Designing an antibody against a Streptomyces carrier domain

How does an antibody grip a surface where acidic side chains, arginines and oily patches lie side by side? Such a site, formed by helices and a connecting loop, poses the problem on our target, a carrier domain-containing protein from an unclassified Streptomyces. All structures and outcomes here are computed predictions, untested by experiment.

Target sequence: MTAAVRTTLDTVRTLIKGSLEHPALLDRLGDEEDFARAGIGSGELIRIALSLEDELGRPLQDEELLGLTSVRAVASLIGAEAN

Starting antibody Fv: VH: EVQLQQSGPELVKPGASVKMSCKASGYTFTKFRYHWVKQKPGQGLEWIGYIRASNGDTKYNEKFKGKATLTSDKSSSTAYMELSSLTSEDSAVYYCARIAANSYWGQGTLVTVSA VL: DIVMTQSPATLSVTPGDRVSLSCRASQSIGYLLHWYRQKSHESPRLLIKYASTLLSGIPSRFSGSGSGSDFTLSINSVEPEDVGVYYCQNGKSSSATFGSGTKLEIK

Modelled complex:
């Protein structure tokens, strides 16, 4: 794991924090853990998506919306946009 | 608060050019794309293009290639659109917009092309 | 290119009516359909994201439905302040392509 990957994962966790009904869940959420299995509901997922759009400065594409499945998946999307 | 302030109305002659501005405030300018949209009186919204403020990359509606030129200036947090070779068909209100989670629009710039 | 077609072009209603506005995409755009309202002499305002998600501050009488190529914006009980032109926007492409618009007016 590179320093750039760790920084991106930390950014994603900060971005998600304001979108969760119960932010403390974030403390127990592993980077690879599936959001739906962890109990994150559809309303929370949409709020995460909207926060991500402002981070990227653009709306999400269909594949990107469907791919918001874990902290690492979101981090990968942010990393791809930066390049 | 997020704001987009556009330059004032323009009255111009056919064949001239006009350059209008869209100044952003209340957030990080370079994070976003800035879209431009044309609306002729009593008509719908026609997308012109966008500029990505971080690097200056543009995308244009094919109809407006050669007509519109999009630029931006990071130091002033301002996006610009220049319209060239004006005709009466260019008379319209032109909006700039920041489109992401929410959509923020300037108040519009009226361009009137009059012989 | 994906063409966004709205119907009807104009809808004249009485306050309290339930109304539905249609938007069709020439190809599937999944859930990536967004709705705007433009009041007279104002810039457009985003109402609904992802076909059905109301933005903060939008009254609950507004709702959206549909996916793929057929989408509907509904107003459960129209109020006079709801007059304006409603546009759907194709969210699948990076262009901000709008439909032709539906004008909502009070009889």
């Amino acid at each position: 794991m590179t320093a750039a990957v760790r920084t991106t994962l930390d950014t994603v966790r900060t971005l998600i924090k304001g979108s969760l009904e119960h932010p403390a869940l974030l403390d127990r959420l592993g980077d690879e853990e599936d959001f739906a299995r962890a109990g994150i509901g559809s309303g929370e997922l949409i709020r995460i998506a909207l926060s991500l759009e402002d981070e990227l400065g653009r709306p999400l594409q269909d594949e990107e919306l469907l791919g918001l499945t874990s902290v690492r998946a979101v981090a990968s999307l942010i990393g791809a946009e930066a390049n | 608060e997020v704001q987009l302030q556009q330059s004032g109305p323009e009255l111009v002659k056919p064949g001239a050019s006009v350059k209008m501005s869209c100044k952003a405030s209340g957030y990080t300018f370079t994070k976003f794309r800035y879209h431009w949209v044309k609306q002729k009186p009593g008509q719908g919204l026609e997308w012109i293009g966008y500029i990505r403020a971080s690097n200056g990359d543009t995308k244009y509606n094919e109809k407006f290639k050669g007509k519109a030129t999009l630029t931006s200036d990071k130091s002033s947090s301002t996006a610009y659109m220049e319209l060239s070779s004006l005709t009466s068909e260019d008379s319209a209100v032109y909006y700039c917009a920041r489109i992401a989670a929410n959509s923020y629009w300037g108040q519009g710039t009226l361009v009137t092309v009059s012989a | 290119d994906i063409v966004m077609t709205q119907s009807p072009a104009t809808l004249s209603v009485t306050p309290g009516d339930r109304v539905s506005l249609s938007c069709r995409a020439s190809q599937s755009i999944g859930y990536l359909l967004h709705w705007y309202r433009q009041k007279s002499h104002e810039s457009p305002r985003l109402l609904i994201k992802y076909a059905s998600t109301l933005l903060s501050g939008i009254p609950s009488r507004f709702s959206g439905s549909g996916s793929g190529s057929d989408f509907t914006l509904s107003i459960n009980s129209v109020e006079p302040e709801d007059v304006g032109v409603y546009y759907c926007q194709n969210g699948k492409s990076s262009s901000a392509t709008f439909g032709s618009g539906t004008k909502l007016e009070i009889k």

Numbering runs sequentially along each chain. Antibody positions are marked VH or VL, and unmarked residues belong to the target. Each mutant is compared with the working design, the best so far.

1. What happens when VH F32R is combined with VH A101M? VH Phe32 rests against Gly57, while VH Ala101, in CDR-H3, touches Leu50 and hydrogen-bonds through its backbone to Glu53 and Asp54. The predicted effect is strongly negative, so the starting design stays. The model cannot place this mutant reliably. Methionine may be too long for a spot so close to the helix, or the new arginine may be repelled by Arg58.

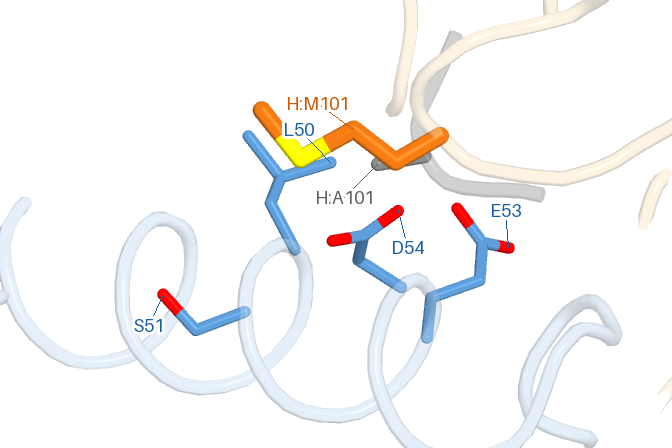
VH A101M near Leu50, Ser51, Glu53 and Asp54, with the old side chain gray, the new one orange and target residues blue. Only one of the repeated predictions is pictured each time, with dashes for its possible hydrogen bonds; the discussion ignores those that don't recur across predictions.

2. How does VH A101S fare alongside VL Y31G? VH Ala101 lies against Leu50, Glu53 and Asp54, whereas VL Tyr31 has no steady contact. This mutant is more likely to bind, by the model, and becomes the working design. VH Ser101 keeps the Leu50 contact and the backbone bond to Asp54, loses the one to Glu53, and adds a side-chain hydrogen bond to Asp54. VH Ile99 now meets Pro59. A small hydroxyl suits a carboxylate partner, which may explain the gain, though VL Gly31 could help indirectly without touching the target.

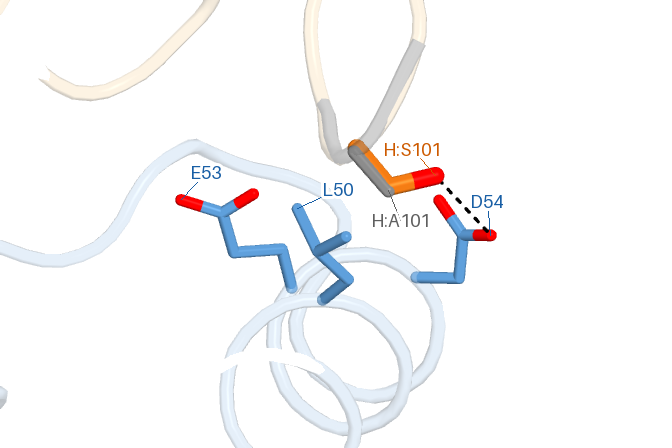
VH A101S with Leu50, Glu53 and Asp54.

3. What do VH A100E and VL Y50R bring? VH Ala100 lies against Gly57 and Arg58. VL Tyr50, in CDR-L2, covers Ile46 and Leu65 and hydrogen-bonds to Glu53. The pair is expected to reduce affinity sharply and is dropped. No dependable complex emerges. Arginine could in principle pair with Glu53 but would probably cover the hydrophobic residues poorly, and glutamate brings bulk and charge close to an acidic helix.

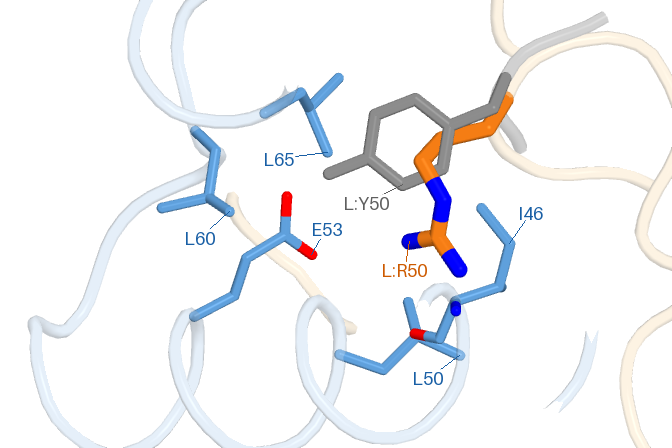
VL Y50R overlaid on the earlier pose, with Ile46, Leu50, Glu53, Leu60 and Leu65.

4. What follows from VH R98L with VL Y50N? VH Arg98 only grazes Asp54, and VL Tyr50 spans Ile46, Leu65 and Glu53. By the model, this mutant is far less likely to bind, and the working design stands. Its placement is uncertain. Asparagine can hydrogen-bond but is probably too short and polar to replace the ring. Losing VH Arg98 could also disturb the base of CDR-H3.

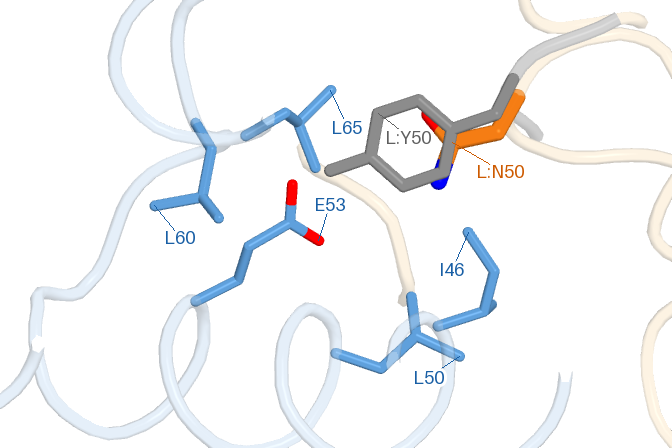
VL Y50N overlaid on the earlier pose, with Ile46, Leu50, Glu53, Leu60 and Leu65.

5. How does the site respond to two hydrophobic substitutions, VL L32F and VL Y50I? VL Leu32 touches Asp62, and VL Tyr50 is the ring that bonds to Glu53. A large fall in affinity is predicted, so neither is kept. The model finds no convincing arrangement. Isoleucine offers Glu53 no hydrogen bond, and phenylalanine may crowd Asp62.

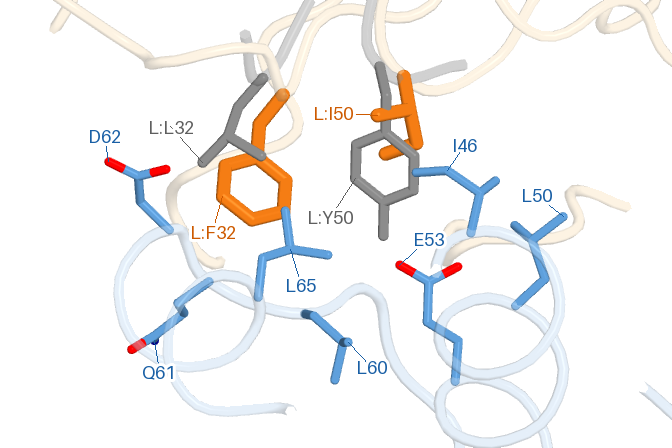
VL Y50I and VL L32F overlaid on the earlier pose, with Ile46, Leu50, Glu53, Leu60, Gln61, Asp62 and Leu65.

6. What comes of pairing VH R33G with VH S101T? VH Arg33 presses against the like-charged Arg58, and VH Ser101 touches Leu50 and bonds to Asp54. The predicted effect is heavily negative, and the pair is discarded. With no trustworthy complex to inspect, the cause is a guess. Glycine removes a repulsion but may loosen CDR-H1, while threonine keeps the hydroxyl but adds a methyl group that may not fit.

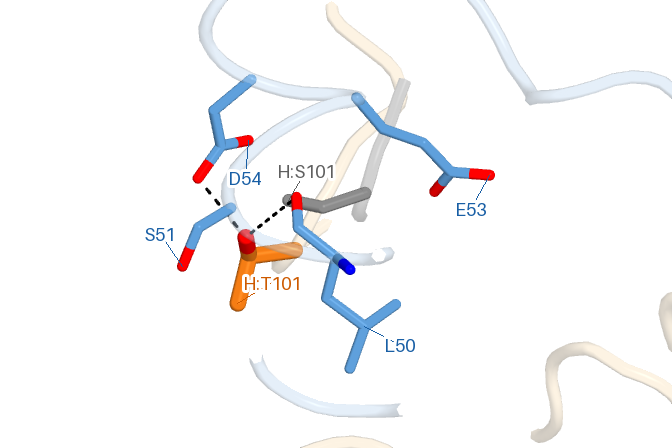
VH S101T with Leu50, Ser51, Glu53 and Asp54.

7. Where do VH K31G and VH I99L lead? VH Lys31 forms a salt bridge with Glu55, and VH Ile99 leans on Pro59. The model rates this mutant much less likely to bind, leaving the working design as it is. The docking becomes unreliable. Glycine cannot form the salt bridge, which seems the larger loss, although leucine's different branching could also matter.

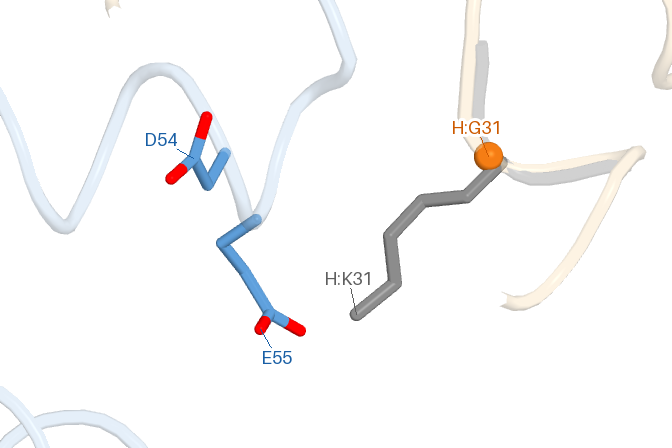
VH K31G overlaid on the earlier pose, with Asp54 and Glu55.

8. What is the effect of VL Y50L together with VL G91N? VL Tyr50 contacts Ile46, Leu65 and Glu53, while VL Gly91 just brushes Leu60. These substitutions are expected to reduce affinity greatly and are set aside. No clear binding geometry is found. Leucine, like isoleucine, supplies a hydrophobic surface without a partner for Glu53, and asparagine may need room that glycine left free.

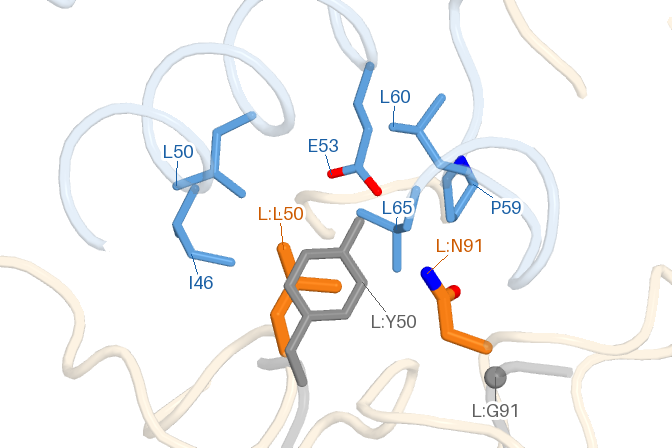
VL Y50L and VL G91N overlaid on the earlier pose, with Ile46, Leu50, Glu53, Pro59, Leu60 and Leu65.

9. How does VL L32F behave when its partner is VH R52S? VL Leu32 sits against Asp62. VH Arg52 makes a salt bridge with Glu81 and also bonds to its backbone. Binding is predicted to be far less likely, and the mutant is not retained. Its position on the target is unresolved. Serine has neither the charge nor the reach to hold Glu81 in the same way, but VL L32F, now part of two poor mutants, may share the blame.

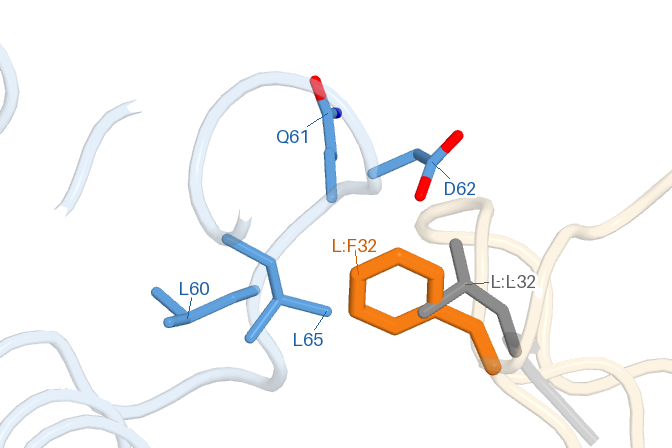
VL L32F overlaid on the earlier pose, with Leu60, Gln61, Asp62 and Leu65.

10. What do two isoleucines, VH K31I and VH S101I, do here? VH Lys31 pairs with Glu55, and VH Ser101 with Asp54. The predicted effect is large and negative, so the working design remains. The model settles on no reliable complex. Both substitutions put hydrocarbon where a carboxylate had a polar partner, probably an unfavorable trade.

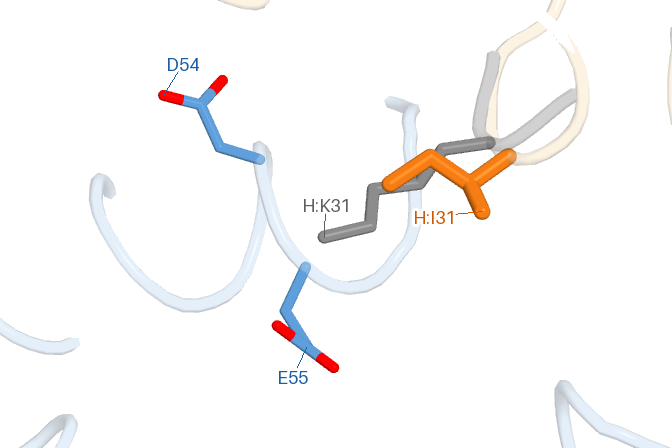
VH K31I overlaid on the earlier pose, with Asp54 and Glu55.

11. What results from VH R33T plus VL T53F? VH Arg33 lies against Arg58, and VL Thr53 touches only Ile46. This pair is expected to enhance affinity and joins the working design. VH Thr33 makes a backbone-to-backbone hydrogen bond with Gly57, and VL Phe53 spreads across Ile46, Arg47 and Leu50. VH Ala100 shifts from Gly57 to Glu53. VH Arg52 trades its bond to the Glu81 backbone for one to the Leu56 backbone, and itself comes near Arg58. Relief of the original repulsion and wider hydrophobic coverage are both plausible reasons, and this mutant cannot separate them.

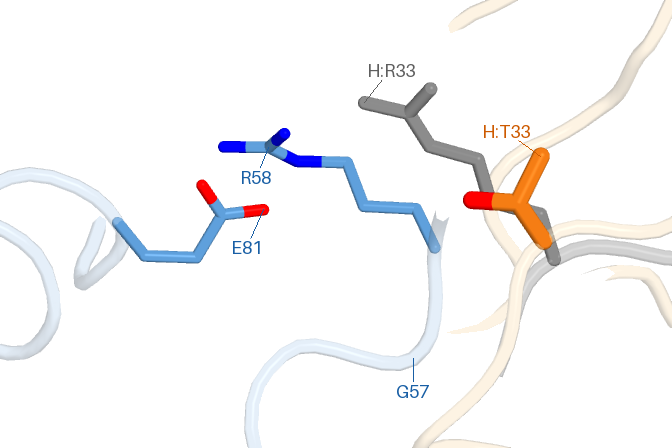
VH R33T with Gly57, Arg58 and Glu81.

12. How do VH S101D and VL F53Y compare with the residues they replace? VH Ser101 bonds to Asp54, and VL Phe53 covers Ile46, Arg47 and Leu50. This mutant is much less likely to bind, by the model, and goes no further. It has no well-defined placement. Aspartate would face the negative charges of Asp54 and Glu53, a likelier problem than tyrosine's added hydroxyl.

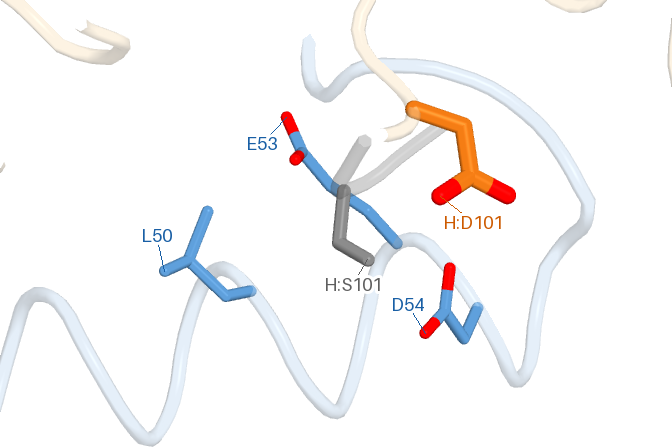
VH S101D overlaid on the earlier pose, with Leu50, Glu53 and Asp54.

13. What changes with VH F32Y and VL F53L? VH Phe32 rests on Gly57, and VL Phe53 on Ile46, Arg47 and Leu50. The predicted effect is negative, though milder than the earlier losses, and both phenylalanines stay. VH Tyr32 still meets Gly57, as VH Ala100 now does too. VL Leu53 keeps Ile46 and Leu50 but misses Arg47, and VL Tyr50 loses a contact with Leu50. Thinner coverage of this helix may be the cause, though an effect of VH Tyr32 cannot be excluded.

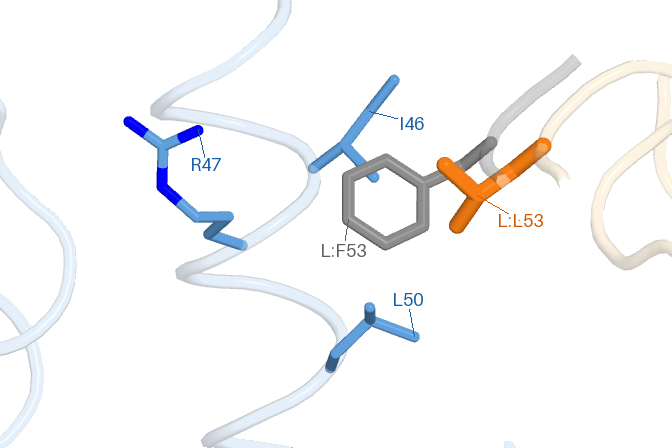
VL F53L with Ile46, Arg47 and Leu50.

14. What happens if VH A100P accompanies the reversion VL F53T? VH Ala100 touches Glu53 and Arg58, while VL Phe53 lies over Ile46, Arg47 and Leu50. The model expects a steep drop in affinity, and the working design is unchanged. The complex is too uncertain to read. Threonine presumably gives up the ring's coverage, but earlier designs docked with it, so suspicion falls on proline, which could distort CDR-H3.

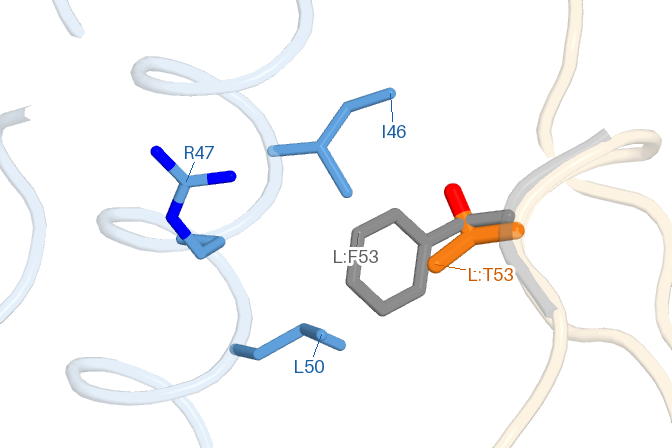
VL F53T overlaid on the earlier pose, with Ile46, Arg47 and Leu50.

15. What about exchanging serine and threonine, with VH T33S and VH S101T? VH Thr33 bonds to the Gly57 backbone, and VH Ser101 to Asp54 beside Leu50. The predicted effect is severely negative, and neither substitution is adopted. No credible docking remains. Serine could make the same backbone bond at VH 33, so crowding by VH Thr101 is the simpler inference and agrees with mutant 6. Both mutants, however, also alter VH 33.

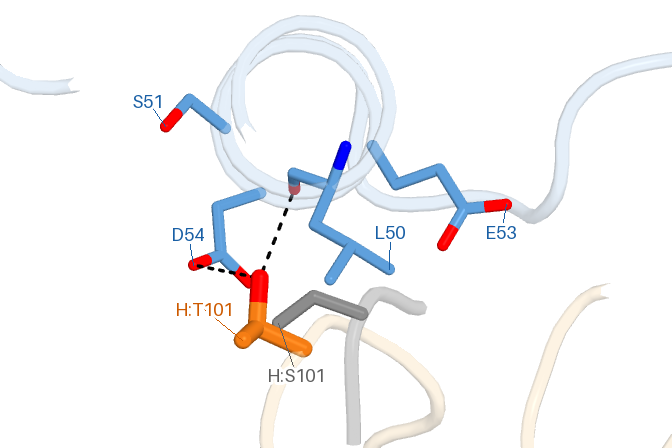
VH S101T with Leu50, Ser51, Glu53 and Asp54.

The best design overall is mutant 11, carrying VH R33T, VH A101S, VL Y31G and VL T53F. The model is confident of its interface and rates it far more likely to bind than the starting antibody.

Final design: VH: EVQLQQSGPELVKPGASVKMSCKASGYTFTKFTYHWVKQKPGQGLEWIGYIRASNGDTKYNEKFKGKATLTSDKSSSTAYMELSSLTSEDSAVYYCARIASNSYWGQGTLVTVSA VL: DIVMTQSPATLSVTPGDRVSLSCRASQSIGGLLHWYRQKSHESPRLLIKYASFLLSGIPSRFSGSGSGSDFTLSINSVEPEDVGVYYCQNGKSSSATFGSGTKLEIK

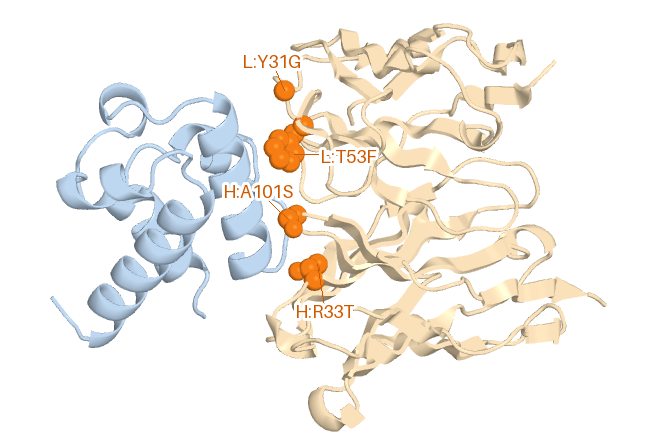
The final complex, with the target pale blue, the antibody pale orange and side chains that differ from the start as orange spheres.

So what does this target want? The predictions favor aromatic rings over its hydrophobic patch: VL Phe53 on Ile46, Arg47 and Leu50, and VL Tyr50 on Ile46, Leu50 and Leu65, with its hydroxyl reaching Glu53. They favor small residues in CDR-H3, alanine at VH 100 and serine at VH 101 to bond with Asp54. Along the loop, VH Phe32 and a neutral VH Thr33 meet Gly57, while VL Leu32 and VL Lys92 lie against Asp62. Positive side chains answer the acids, with VH Lys31 at Glu55, VH Arg52 at Glu81 and VL Lys49 at Glu53.

The predictions argue against bulk, branching or negative charge at VH 101, replacing VL Tyr50, shrinking VL Phe53, and giving up the salt bridges to Glu55 and Glu81. Because every substitution was tested with a partner, these preferences remain inferences.